# Fitting a minibinder around a phenylalanine loop

Let's begin with a phenylalanine. It sits between a glutamate and a proline in a loop of our target, a PRD domain/PTS system IIA domain-containing protein from Streptococcus merionis. Facing it is a helical minibinder of 66 residues.

Here is the target: MRFRSSSQKNFPIYYPMLNQHFNSKEDLLVETSKKLEDEGFVTNKFSESLLERERLGSTEFPLGVAIPHGKPSFVNKTFVAVITLITKIKWYESFVDTIFLVGIAKKDMEWTREIVSNIYRFINDKEELKKLKNKKSNKEVVKILYGKN

And here is the starting binder: MLSKEELQKFLARIRRQAARIAKDTSVDKAIEFLNFYAPALKQNMSEEEYKKQIAEIKEVIQEAKQ

A model of the two together, with the target as the first chain:
Amino acid sequence: MRFRSSSQKNFPIYYPMLNQHFNSKEDLLVETSKKLEDEGFVTNKFSESLLERERLGSTEFPLGVAIPHGKPSFVNKTFVAVITLITKIKWYESFVDTIFLVGIAKKDMEWTREIVSNIYRFINDKEELKKLKNKKSNKEVVKILYGKN
Amino acid sequence: MLSKEELQKFLARIRRQAARIAKDTSVDKAIEFLNFYAPALKQNMSEEEYKKQIAEIKEVIQEAKQ
Repeated sequence: MRFRSSSQKNFPIYYPMLNQHFNSKEDLLVETSKKLEDEGFVTNKFSESLLERERLGSTEFPLGVAIPHGKPSFVNKTFVAVITLITKIKWYESFVDTIFLVGIAKKDMEWTREIVSNIYRFINDKEELKKLKNKKSNKEVVKILYGKN
Repeated sequence: MLSKEELQKFLARIRRQAARIAKDTSVDKAIEFLNFYAPALKQNMSEEEYKKQIAEIKEVIQEAKQ
């Protein structure tokens, strides 16, 4: 039985940023937030909300993954930025090379579980994560994230 | 599924940070922190073990607020 998310095509908006280089977690969060702001996804307050969440406690997961997230009040359009890194960076206690940076607008909060559950597909399965990391184009990455092989 | 070693490291990290948050900030923030991770934990263990681990971490959160 196929997953029935097709009635919500292009939701959430996946924003791939492949083969990136950042010197630190903070640089990644601030620079990515600025790109998202420039494209209308978030307000200028989103970057500080990301940093504030990181100061509370880690957002790292096993297998070199992190899922940073910011306050819904600063999100205009619900998105997941999918960032792969050429070189791992220190996140909290470990090094990561795959980041799912999540912003869920207030109006879309009922979909949080579905959105995050799709991400968990990659953090709990080395082979699925490897498939994602081996994609060479934004289109291919978006396709696998929507559940299309 | 995560390996046994990966899962144990993951649980240990969650436990330490939740305790610290409860002590340094609040029980409510520590529970919010735990809830962020709970679905990933659920996918890596039986329902019985999941309930046990969540209960143990919540116990640690309550004890840490002292």

Our phenylalanine is the target's F61. The binder's first two helices lie against its loop, with helix 1 also reaching the target's E93 and helix 2 reaching the target helix that carries Y120 and N124. Every structure and effect I describe is a model's prediction, plausible but untested by experiment.

We compare each mutant with the baseline, the best design so far. Numbered positions are always the binder's, while names like F61 always belong to the target.

## 1. M to G at position 1 and Y to K at position 37

Carrying both changes, the modelled complex appears more stable than the starting one. Glycine at the binder's tip keeps methionine's backbone hydrogen bond to N124. Lysine in helix 2, like tyrosine, rests on F61 and hydrogen-bonds to the backbone of S58 and E60.

Nearby, glutamine at position 17 switches from S58 to E60, and arginine at position 13 stops packing against E60. None of this clearly explains the gain, and we can't credit either change alone. Both carry forward.

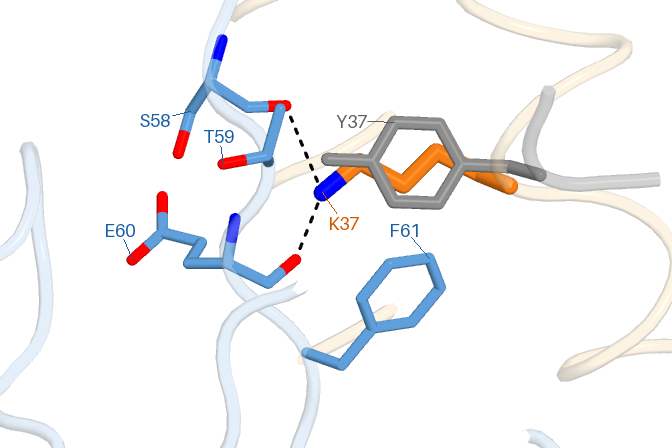
Y to K at position 37, with the old side chain gray, the new one orange, and the target's S58, T59, E60 and F61 blue. Each close-up shows one of several predicted models, with close polar atoms joined by dashes; the text follows the consensus of the predictions, so the two can differ.

## 2. R to S at position 13

We set the serine mutant against the baseline, and its predicted binding is superior. Arginine, in helix 1, lies against E93, whereas serine hydrogen-bonds to it. Position 17 returns from E60 to S58, and arginine at position 20 gains a hydrogen bond to the L56 backbone. Perhaps the smaller side chain lets the helix settle more comfortably. This becomes our baseline.

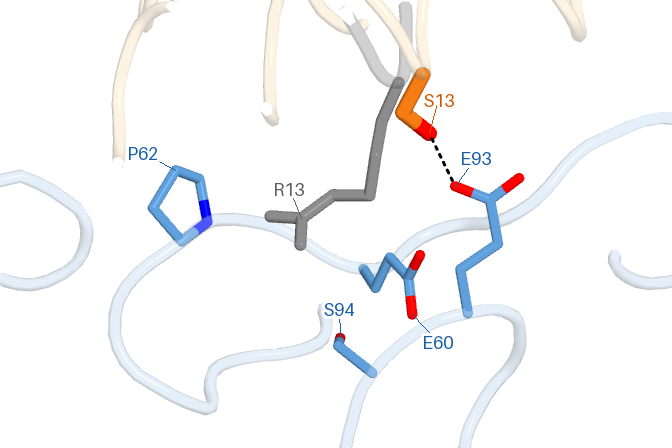
R to S at position 13, near the target's E60, P62, E93 and S94.

## 3. F to I at position 10

The predicted affinity of the isoleucine mutant comes out behind the baseline's. Phenylalanine reaches from helix 1 to both F61 and P62, but isoleucine meets only P62. Position 37 also loses its bond to the S58 backbone. Being hydrophobic is apparently not enough here without the ring's reach, so phenylalanine stays.

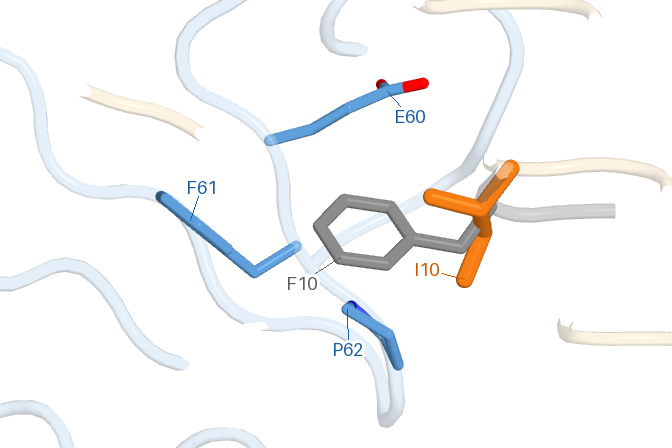
F to I at position 10, beside the target's E60, F61 and P62.

## 4. T to H at position 25

With histidine here, computed binding remains comparable. Threonine in helix 1 only grazes L56, while the larger histidine settles against it. Notice that a fuller contact need not bring a benefit. We keep threonine.

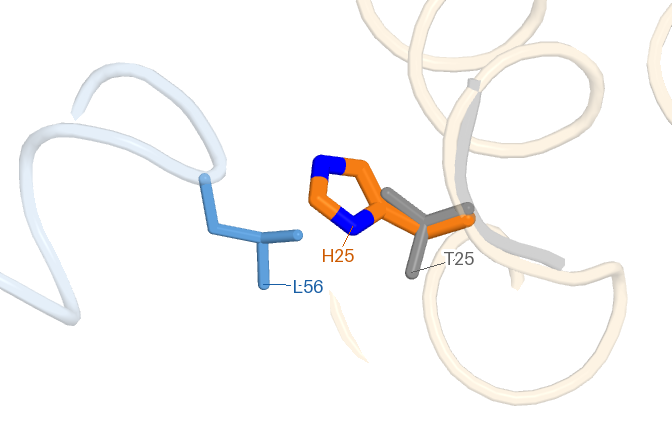
T to H at position 25, with the target's L56.

## 5. K to E at position 37 and A to Q at position 40

What does this pair mean for complex formation? A large predicted loss. Both helix 2 positions still touch F61, and glutamine adds packing against I123 and a hydrogen bond to its backbone. But position 37 loses its bonds to the S58 and E60 backbone, position 40 its backbone bond to N124, and position 13 its bond to E93.

Unlike lysine or tyrosine, glutamate cannot donate a hydrogen bond to a backbone carbonyl. That is a plausible cause, though glutamine may share the blame. We take neither change.

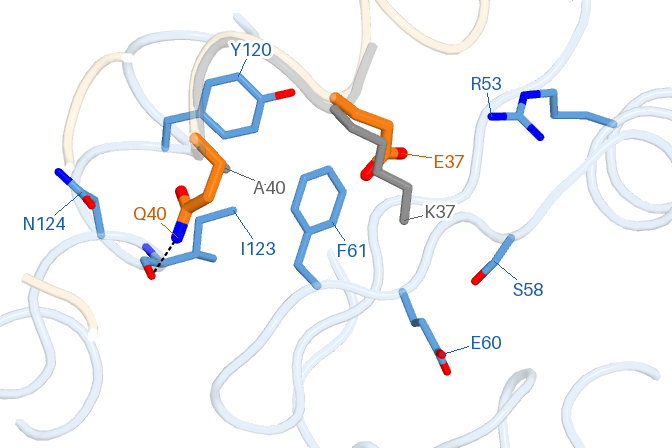
K to E at position 37 and A to Q at position 40, among the target's S58, E60, F61, Y120, I123 and N124.

## 6. K to N at position 51

Following this change, the complex shows essentially unchanged binding in the model. We are in helix 3, where neither residue makes lasting contact with the target, which probably accounts for the result. The baseline stands.

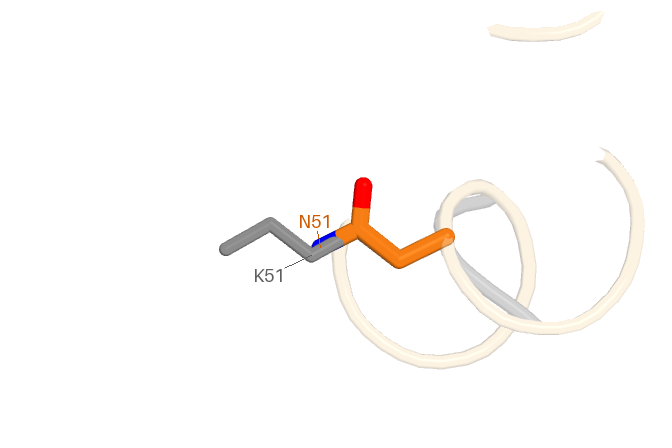
K to N at position 51, with no target residue close enough to draw.

## 7. K to N at position 29

With asparagine in place, the predicted complex appears about as stable as the baseline. Both residues lean on L56 from helix 2, so that contact seems not to need lysine's charge or length. We stay with lysine.

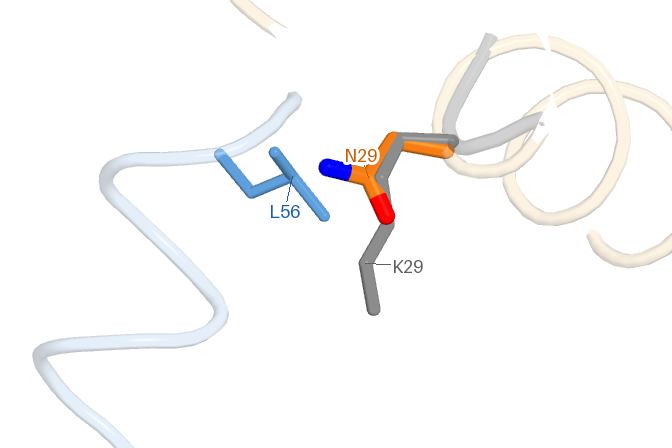
K to N at position 29, next to the target's L56.

## 8. Q to I at position 43

Compare the isoleucine mutant with the baseline, and their predicted binding is indistinguishable. Glutamine in helix 2 hydrogen-bonds to N124. Isoleucine instead packs against Y120 and N124, and position 1's backbone bond to N124, which comes and goes between models, reappears. The trade looks roughly even, and glutamine stays.

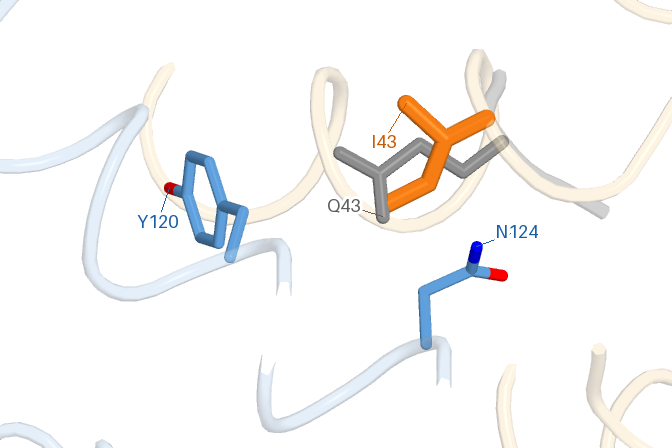
Q to I at position 43, alongside the target's Y120 and N124.

## 9. L to Q at position 2

The glutamine mutant's expected affinity comes out even with the baseline's. Leucine in the binder's opening loop touches P62, L63 and N124, and glutamine retains only P62. The salt bridge from position 6 to K126 also goes, while positions 17 and 37 gain hydrogen bonds to S58, which may compensate. We keep leucine.

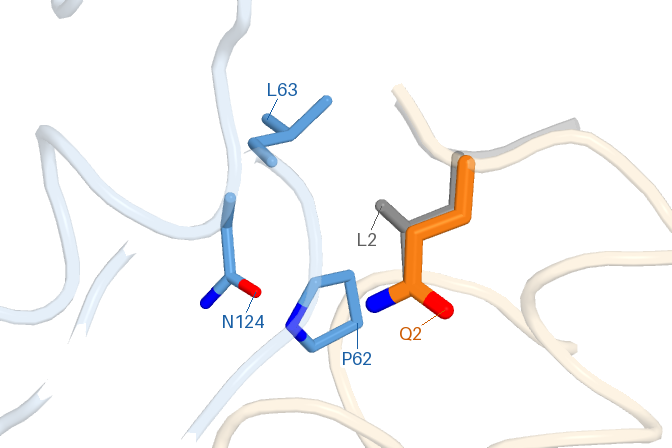
L to Q at position 2, near the target's P62, L63 and N124.

## 10. R to N at position 16

After this change, modelled binding stays much the same. Arginine in helix 1 forms a salt bridge with E93, and the shorter, neutral asparagine has no persistent partner on the target. So this charge pair seems to contribute little overall. The baseline is unchanged.

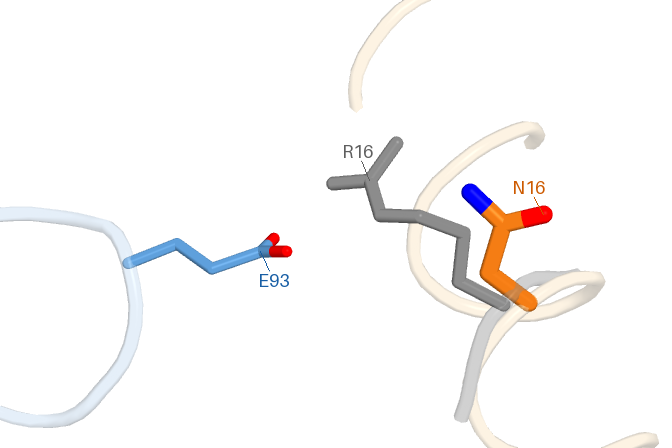
R to N at position 16, with the target's E93.

## 11. N to D at position 44

And the consequence of aspartate here? No real difference in predicted binding. Asparagine in helix 2 rests against N124, and aspartate gives up that contact. N124 also loses its hydrogen bond with position 43 and regains the one with position 1. The contact looks dispensable, but with nothing gained we keep asparagine.

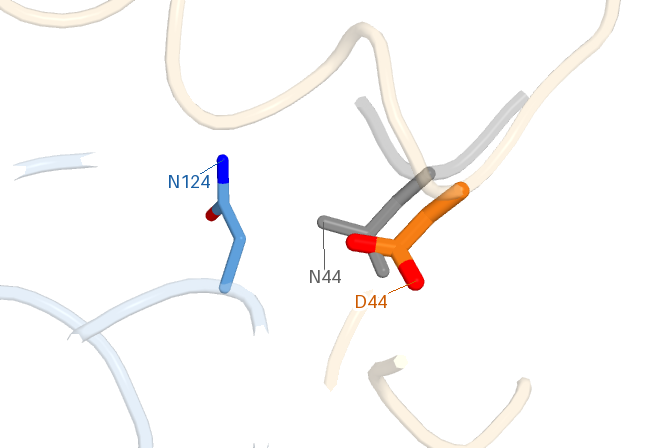
N to D at position 44, with the target's N124.

## 12. E to K at position 6 and F to K at position 10

Following these two changes in helix 1, the complex shows severely impaired binding in the prediction. Position 6 loses its salt bridge to K126 and now carries the same charge as that former partner. Position 10 leaves F61 and P62 and merely brushes S94. Elsewhere, position 2 loses L63, position 29 loses L56, and position 37's bond to S58 shifts off the backbone.

Mutant 3 suggests that losing the ring matters, but we can't separate that from the charge reversal. Both changes are dropped.

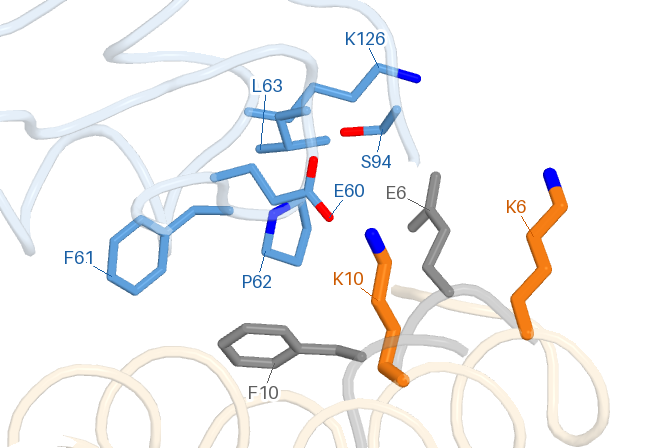
E to K at position 6 and F to K at position 10, with the target's F61, P62, L63, S94 and K126.

## 13. A to V at position 40

Carrying valine, the computed complex appears more stable than the baseline. Alanine in helix 2 touches F61 and bonds through its backbone to N124. Valine gives up that bond but spans F61, Y120 and I123. Meanwhile, N124 trades its bond with position 43 for one with position 1.

Valine's extra methyl groups probably fill a hydrophobic space between the target's loop and helix. Glutamine also reaches I123 in mutant 5, but it is longer, polar and accompanied by another change. Valine joins the baseline.

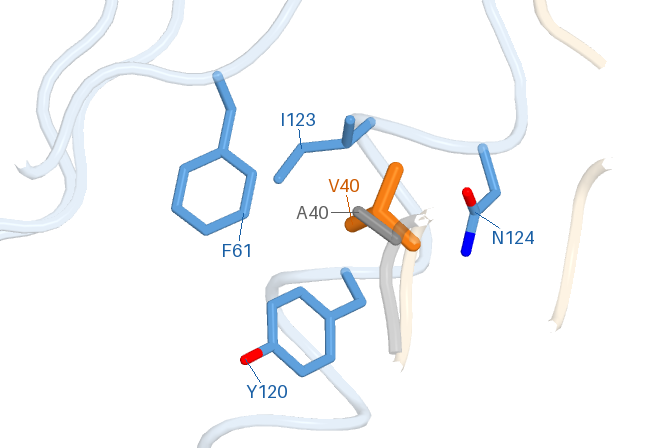
A to V at position 40, among the target's F61, Y120, I123 and N124.

## 14. I to V at position 21

Set against our new baseline, this mutant is indistinguishable in predicted binding. Isoleucine in helix 1 sits against L56, while the shorter valine only skims L56 and G57. Positions 20 and 29 let go of L56 too, suggesting that this part of the site is forgiving. Isoleucine stays.

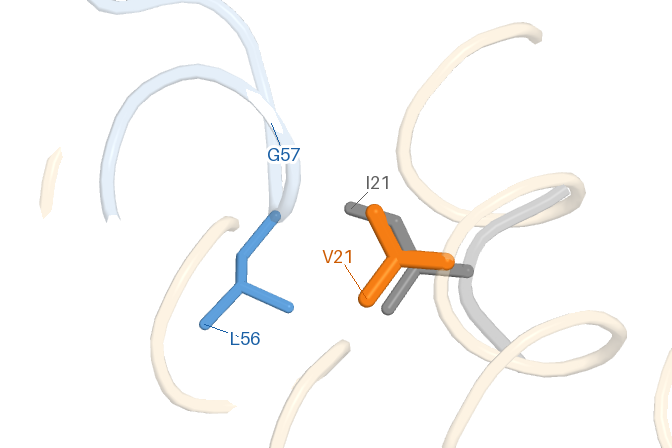
I to V at position 21, beside the target's L56 and G57.

## 15. N to Q at position 44

The glutamine mutant's computed affinity comes out level with the baseline's. In this background, asparagine hydrogen-bonds to N124, and glutamine does likewise with the same amide on a longer arm. We keep asparagine.

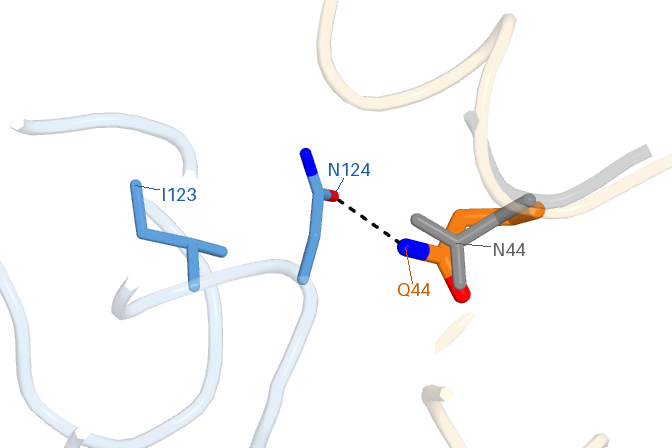
N to Q at position 44, near the target's I123 and N124.

## 16. F to N at position 36

With asparagine here, predicted binding deteriorates. Phenylalanine in helix 2 nestles among T59, F61, I67 and H69. Asparagine keeps only the bond from its backbone to Y120. A small polar group apparently can't replace the ring's packing, even with position 43 bonding to N124 again. Phenylalanine stays.

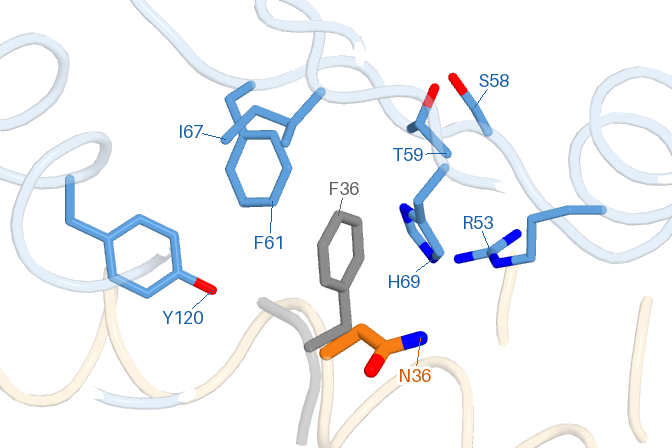
F to N at position 36, among the target's T59, F61, I67, H69 and Y120.

## What this target wants

The best design is mutant 13, predicted to bind far better than the start. It carries M to G at position 1, R to S at position 13, Y to K at position 37 and A to V at position 40.

Here is its sequence: GLSKEELQKFLASIRRQAARIAKDTSVDKAIEFLNFKAPVLKQNMSEEEYKKQIAEIKEVIQEAKQ

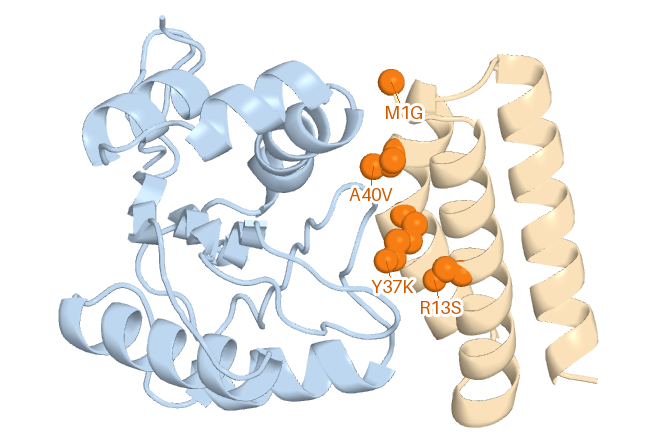
The whole final complex, with the target pale blue, the binder pale orange, and side chains that differ from the start as orange spheres.

So we come back to F61. The predictions favor surrounding it with hydrophobic side chains: aromatic rings at positions 10 and 36, and a compact, branched valine at position 40. They also appear to favor a hydrogen-bond donor at position 37 for the loop's backbone, and they prefer a small polar serine to arginine at position 13, facing E93.

There is more freedom at positions 2, 16, 21, 25, 29, 43, 44 and 51, where the changes we have seen make little predicted difference. What the predictions discourage is giving up either aromatic ring. They also warn against glutamate at position 37 together with glutamine at position 40, and against lysines at both positions 6 and 10, though each of those warnings applies to the pair.